Scientist: The target is a DUF4188 domain-containing protein from Micrococcales, possibly just one domain of it: MTTPLTHAHTGGVVVFQIGMTVKKPHRPDLWGPVALAMSRMQTELKRNMAQAERGEAEDLGFMGGVNLLGARGPWCVQYWRSVEQLYAYAADPHHAHLPAWRKFNQAARKNPGAVGVWHETYVVAESGIETLYGNGAVVGLGAMAGTVPVAKRGLKAAQRLGSAPDSRVN

The starting design is a 75-residue minibinder: STEEDDFALLMQVMLMYIFSDDDSAPAARFREVLKVVSAPIVKRALSAAKSAGEPDLDKIANKMLALHKEHDPSA

Where do they meet?

Colleague: On the target's helical stretch from Pro28 to Arg40, the loop before it, and a patch from Asn67 to Cys76. The binder presents helix 1, helix 3 and the loop leading into helix 4. All structures and outcomes here are computed, not measured.

Scientist: The binder's Ala49, in helix 3, just grazes the target's Pro28. True or false: Ala49 to Asp strengthens predicted binding.

Colleague: False; predicted binding is essentially unchanged. The binder sits differently, with Asp49 forming a salt bridge to the target's Lys24 and a hydrogen bond to His26. These bring no net gain, so Ala stays.

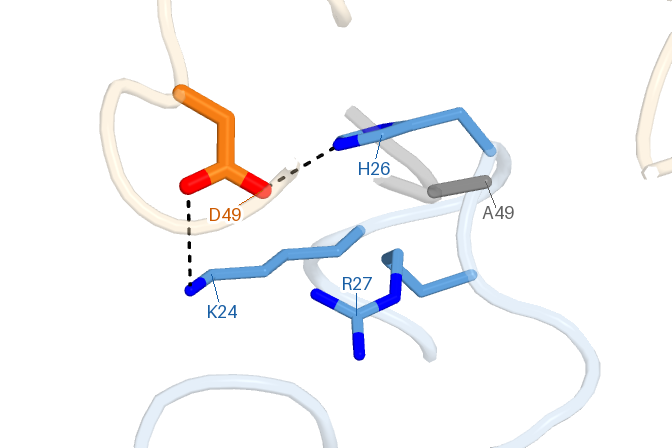
Ala49 to Asp near the target's Lys24 and His26, with the old binder overlaid on the new pose (old side chain gray, new orange, target blue). Here and below, any dashes link polar atoms that lie close in one sampled model; a bond that most other predictions lack is treated as absent in the text.

Scientist: Phe19, in binder helix 1, lies against the target's Ala35, Met38, Ser39, Asn67 and Pro74, with a backbone hydrogen bond to Asn67. Does Phe19 to Asn raise, lower or preserve modelled binding?

Colleague: It lowers predicted binding sharply, and the mutant cannot be placed reliably. A small polar amide probably cannot fill the largely nonpolar space the ring occupies.

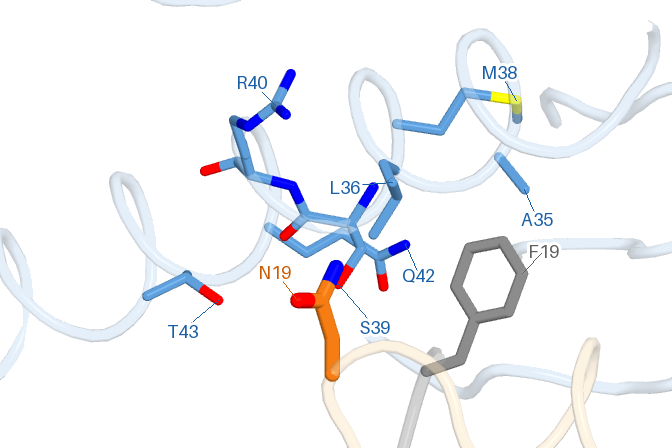
Phe19 to Asn, overlaid on the earlier pose, near the target's Ala35, Met38 and Ser39.

Scientist: The binder's loop residue Glu54 forms salt bridges with the target's Arg40 and Lys103. Is Glu54 to Ile predicted to bind more weakly or more strongly than the best design so far?

Colleague: Much more weakly, by prediction, and no dependable pose emerges. Ile has no charge, so it presumably leaves both basic residues without that partner.

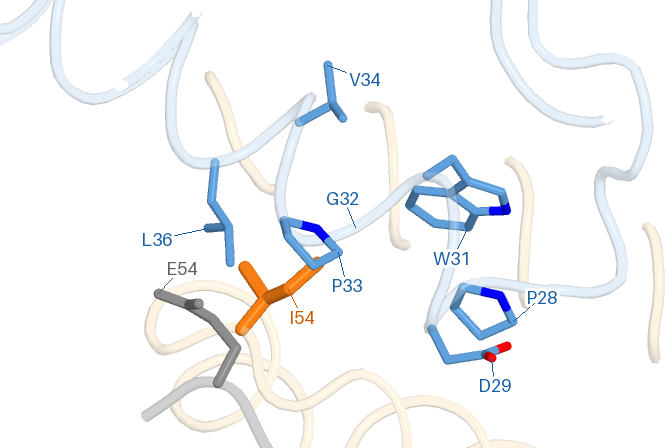
Glu54 to Ile, overlaid on the earlier pose, near the target's Pro33 and Leu36.

Scientist: Ser51, in binder helix 3, only brushes the target's Asp29. Is Ser51 to Gly favourable or unfavourable?

Colleague: Neither; it looks neutral in the prediction. Gly51 also brushes Asp29, and the binder's Ala52 picks up the target's Pro33. The hydroxyl seems to add little, but with nothing gained, Ser stays.

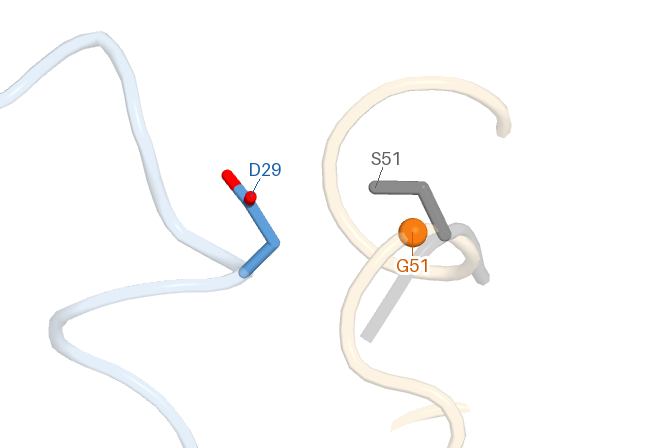
Ser51 to Gly beside the target's Asp29.

Scientist: Leu15, in binder helix 1, rests on the target's Trp31 and Pro74. I'm tempted to drop Leu15 to Val from the panel. Would I miss a better predicted binder?

Colleague: No, drop it; predicted binding declines, and the pose becomes uncertain. Val may be too short to reach both rings, and it suits a helix less well.

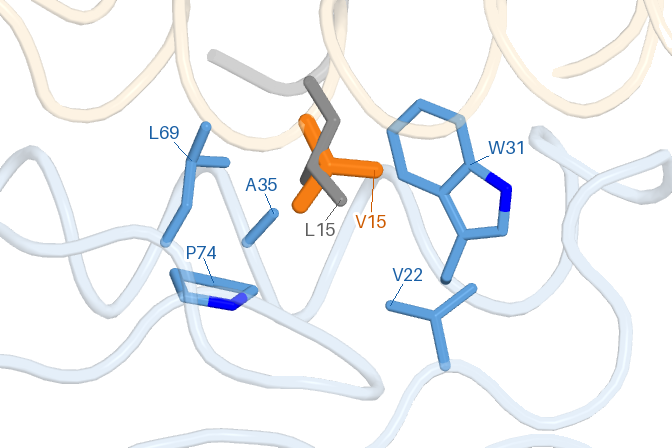
Leu15 to Val near the target's Trp31 and Pro74.

Scientist: Back to the binder's Ser51, at the edge of the target's Asp29. True or false: Ser51 to Tyr strengthens predicted binding.

Colleague: False; modelled binding gets weaker. Tyr51 presses on Asp29, and the binder's Glu54 gains the target's Pro33. Since Gly is tolerated, the trouble may be bulk against a carboxylate that prefers water.

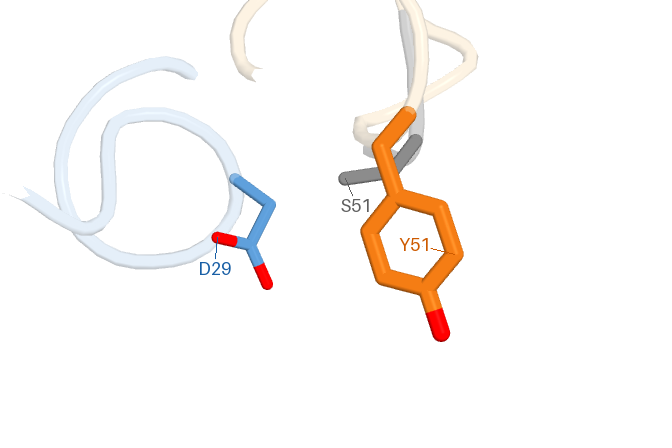
Ser51 to Tyr beside the target's Asp29.

Scientist: Ala8, in binder helix 1, has no consistent contact with the target. Does Ala8 to Glu raise, lower or preserve computed binding?

Colleague: It raises predicted binding, and this becomes the best design so far. Glu8 lies on the target's Pro25, and the binder's Glu54 gains Pro33. The longer side chain plausibly covers the proline while keeping its charge in water.

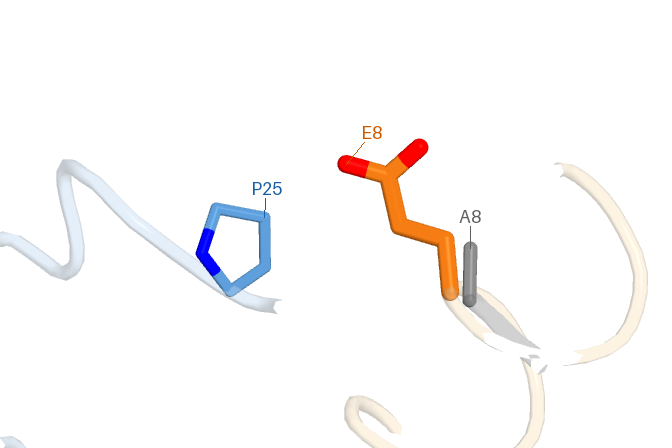
Ala8 to Glu beside the target's Pro25.

Scientist: With Glu8 in place, Leu57 in binder helix 4 touches the target's Leu36. Would Leu57 to Ile make predicted binding weaker or stronger?

Colleague: Far weaker by prediction, with no trustworthy pose. Both are equally large and nonpolar, so shape is the likely cause: branching next to the backbone may disturb the helix or its fit.

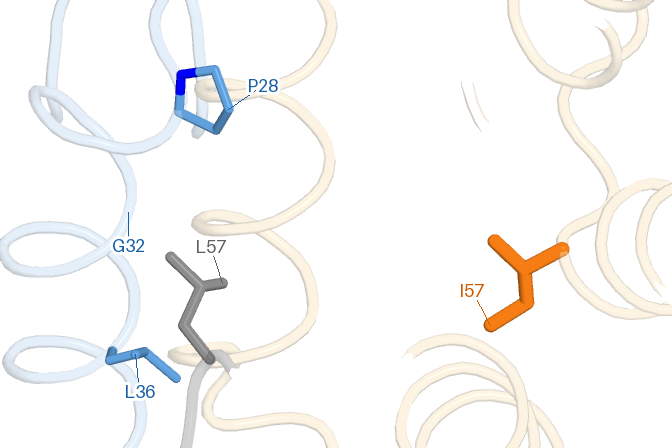
Leu57 to Ile, overlaid on the earlier pose, near the target's Gly32 and Leu36.

Scientist: The binder's Glu54 now touches the target's Pro33 while pairing with Arg40 and Lys103. Is Glu54 to Val favourable or unfavourable?

Colleague: Strongly unfavourable in the model, and the placement is doubtful. As with Ile, a nonpolar side chain apparently cannot make up for the salt bridges.

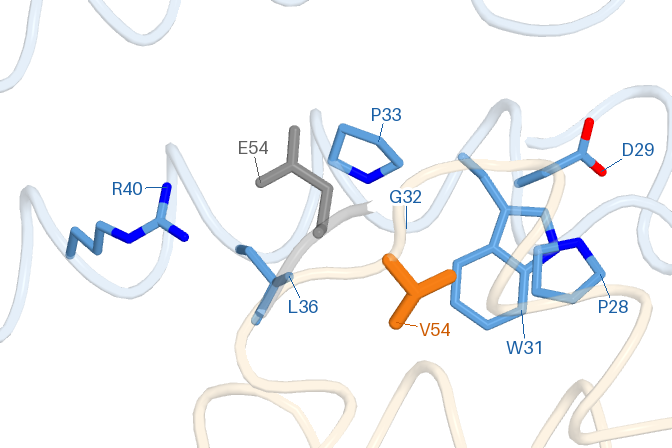
Glu54 to Val, overlaid on the earlier pose, near the target's Pro33, Leu36 and Arg40.

Scientist: Gln12, in binder helix 1, starts out on the target's Leu69 but has no lasting contact in the best design so far. If I drop Gln12 to Tyr, do I miss a better predicted binder?

Colleague: Yes, keep it; it is predicted to bind much better, and we carry it forward with Glu8. Tyr12 hydrogen-bonds to the backbone of the target's Ala71. The binder's Leu15 also gains the target's Leu69, and its Asp21 forms a salt bridge with the target's Lys46. The long, rigid side chain probably helps seat helix 1 against the target loop.

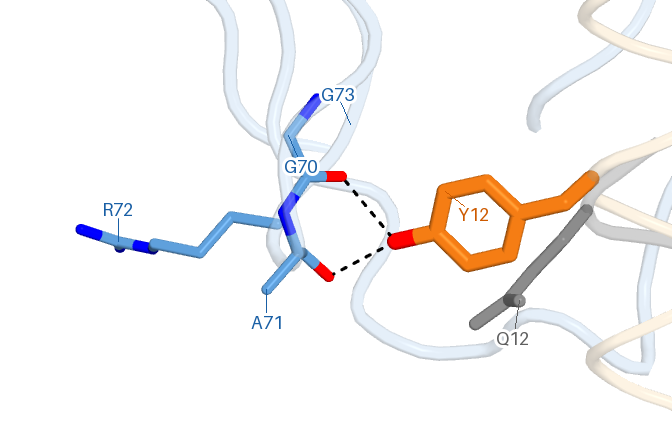
Gln12 to Tyr beside the target's loop from Gly70 to Gly73.

Scientist: The binder's Glu8 still lies on the target's Pro25. True or false: Glu8 to His strengthens predicted binding.

Colleague: False; computed binding gets much weaker. His8 only skims Pro25 and His26. Binder residues Met14 and Leu57 gain contacts, but Phe19 loses the target's Asn67 and Asp21 loses Lys46. Perhaps the ring, like the short Ala, cannot lie along the proline as Glu does.

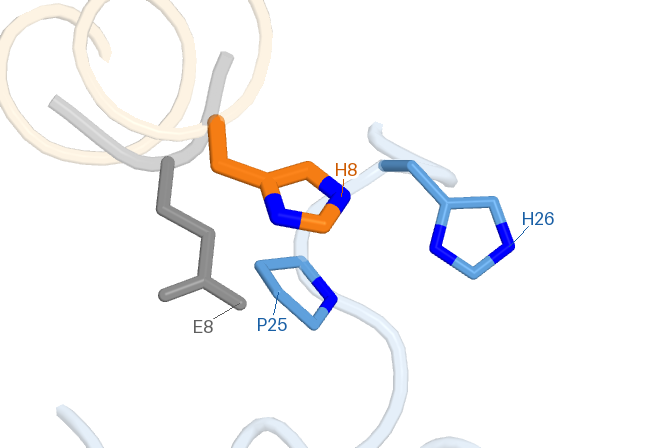
Glu8 to His near the target's Pro25 and His26.

Scientist: Ile18, in binder helix 1, sits on the target's Ala35 and Leu36, with a backbone hydrogen bond to Ser39. Does Ile18 to Leu raise, lower or preserve modelled binding?

Colleague: It lowers predicted binding greatly. Leu18 keeps only Leu36. The binder's Met16 gains the target's Pro74, but Leu15 loses Leu69 and the Asp21 salt bridge goes. Ile's particular branching seems to set how the helix sits.

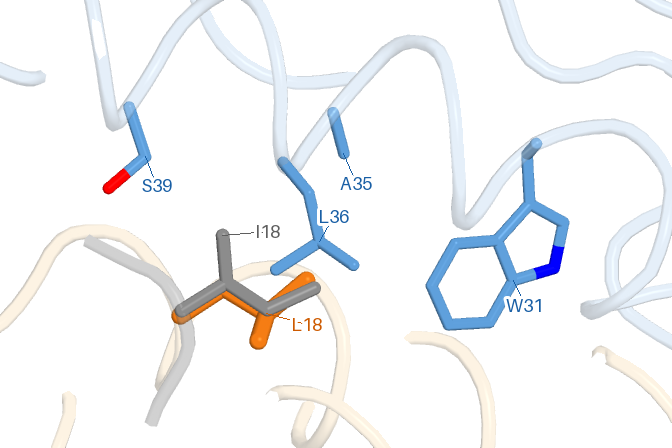
Ile18 to Leu near the target's Ala35, Leu36 and Ser39.

Scientist: Ala48, in binder helix 3, meets the target's Pro28. Is Ala48 to Asn expected to bind more weakly or more strongly?

Colleague: Much more weakly, the model predicts. Asn48 keeps Pro28 and hydrogen-bonds to the target's His26 backbone, while the binder's Met14 and Leu57 gain contacts. But its Glu8 loses the target's Pro25, Phe19 loses Asn67 and Asp21 loses Lys46. The larger side chain may nudge helix 1 out of position.

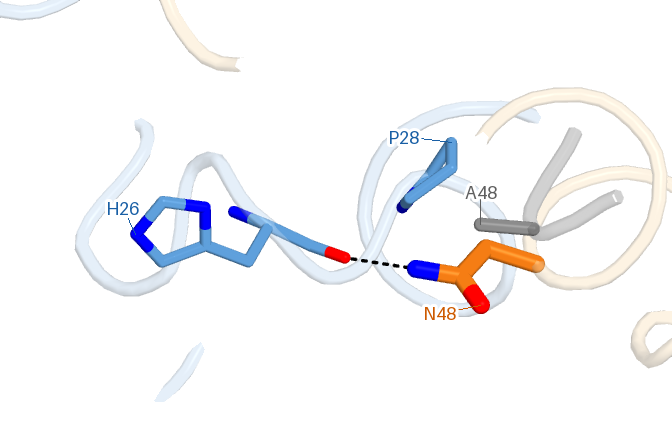
Ala48 to Asn near the target's His26 and Pro28.

Scientist: Met16, in binder helix 1, leans on the target's Leu69. Is Met16 to Val favourable or unfavourable?

Colleague: Very unfavourable, the prediction says. Val16 still touches Leu69, so the contacts don't explain it. Val's shorter reach or poorer fit in a helix might contribute.

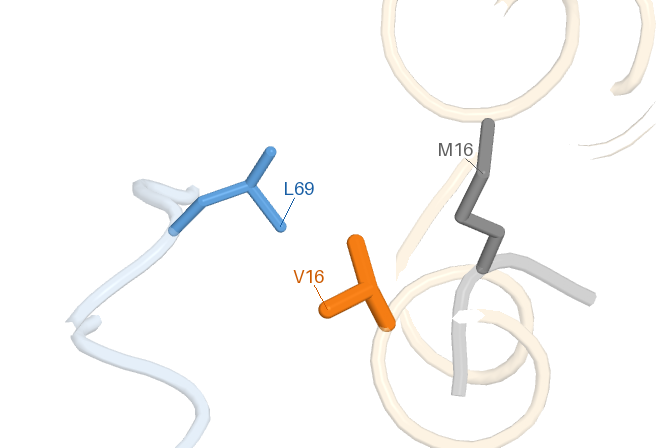
Met16 to Val beside the target's Leu69.

Scientist: Consider the binder's Ile18 again, on the target's Ala35 and Leu36 and bonded to Ser39. Would dropping Ile18 to Asn mean missing a better predicted binder?

Colleague: No; predicted binding falls steeply, without a reliable pose. Asn puts a polar group on a nonpolar patch. Taken with Leu, this suggests that both shape and hydrophobicity matter.

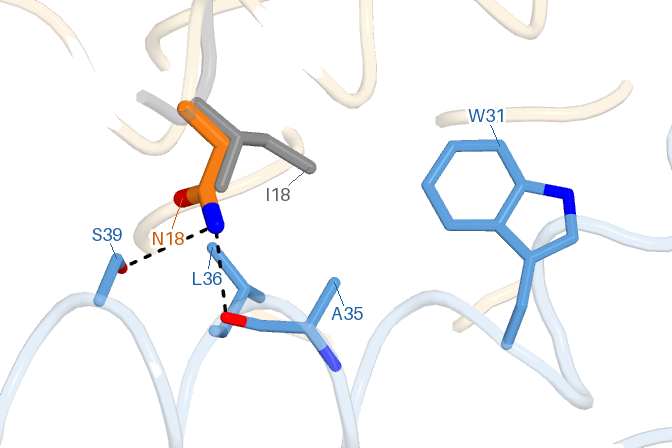
Ile18 to Asn near the target's Ala35, Leu36 and Ser39.

Scientist: Phe7, in binder helix 1, rests against the target's His26. True or false: Phe7 to Gly strengthens modelled binding.

Colleague: True, predicted binding improves, and Gly7 joins Glu8 and Tyr12 in the best design so far. Gly7 hardly reaches Pro25 and His26, but the binder's Glu3 now meets His26, Met11 trades the target's Pro28 for Val22, and Met14 gains Pro28. The binder's Phe19 loses Ala35, and the Asp21 salt bridge goes, so that bridge seems dispensable. Removing the ring may let the helix settle more comfortably.

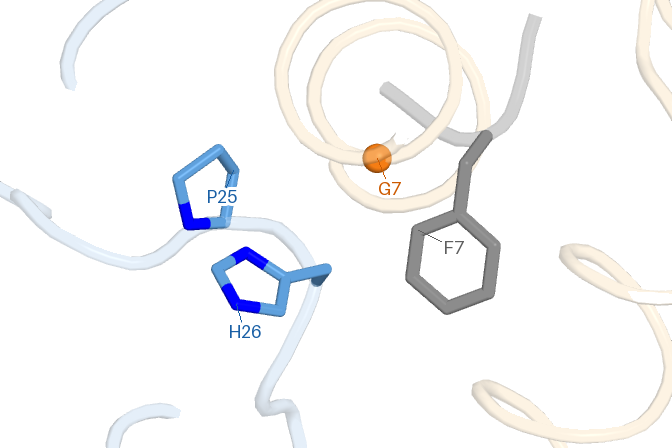
Phe7 to Gly near the target's Pro25 and His26.

Scientist: The binder's Glu54 now touches the target's Pro33 and Leu36, and still pairs with Arg40 and Lys103. Does Glu54 to Pro raise, lower or preserve predicted binding?

Colleague: It lowers modelled binding severely, leaving no credible pose. Pro may constrain the loop, but lost charge is the likeliest cause, since Ile and Val share it.

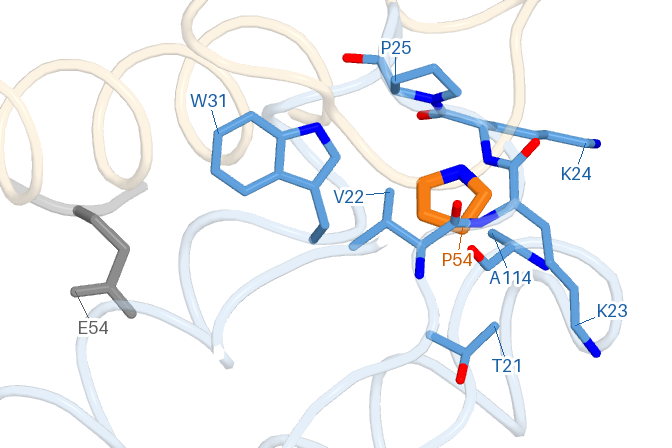
Glu54 to Pro, overlaid on the earlier pose, near the target's Val22, Pro25 and Trp31.

Scientist: Which design comes out best overall?

Colleague: The one with Phe7 to Gly, Ala8 to Glu and Gln12 to Tyr. It is predicted to bind far better than the start, with a confidently modelled interface: STEEDDGELLMYVMLMYIFSDDDSAPAARFREVLKVVSAPIVKRALSAAKSAGEPDLDKIANKMLALHKEHDPSA

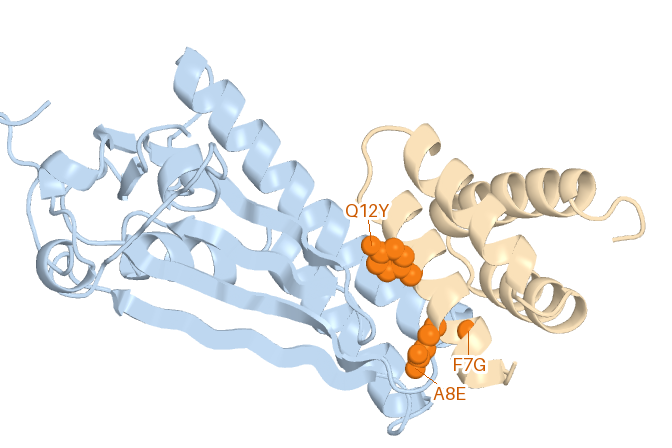
The final complex, with the target pale blue, the binder pale orange and the changed side chains as orange spheres.

Scientist: So what does this target want from a binder?

Colleague: The predictions favor a nonpolar face on helix 1: Leu15 on the target's Trp31 and Pro74, Met16 on Leu69, Ile18 on Ala35 and Leu36, and Phe19 between Met38 and Pro74. The binder's Met11 and Met14 also cover Trp31, though neither is varied. Tyr suits binder position 12, where it ends up against the target's Leu69, and Glu suits position 8, on Pro25. The binder's Glu54 should stay acidic, facing the target's Arg40 and Lys103 with Asp56 also on Arg40, and position 57 should stay Leu.

They favor small side chains at binder positions 7, 48 and 51. Avoid His at 8, Val at 15 or 16, Asn at 18 or 19, and uncharged residues at 54. Even exchanging Leu and Ile at 18 or 57 is predicted to be costly, and a new hydrogen bond or salt bridge is no guarantee of a gain.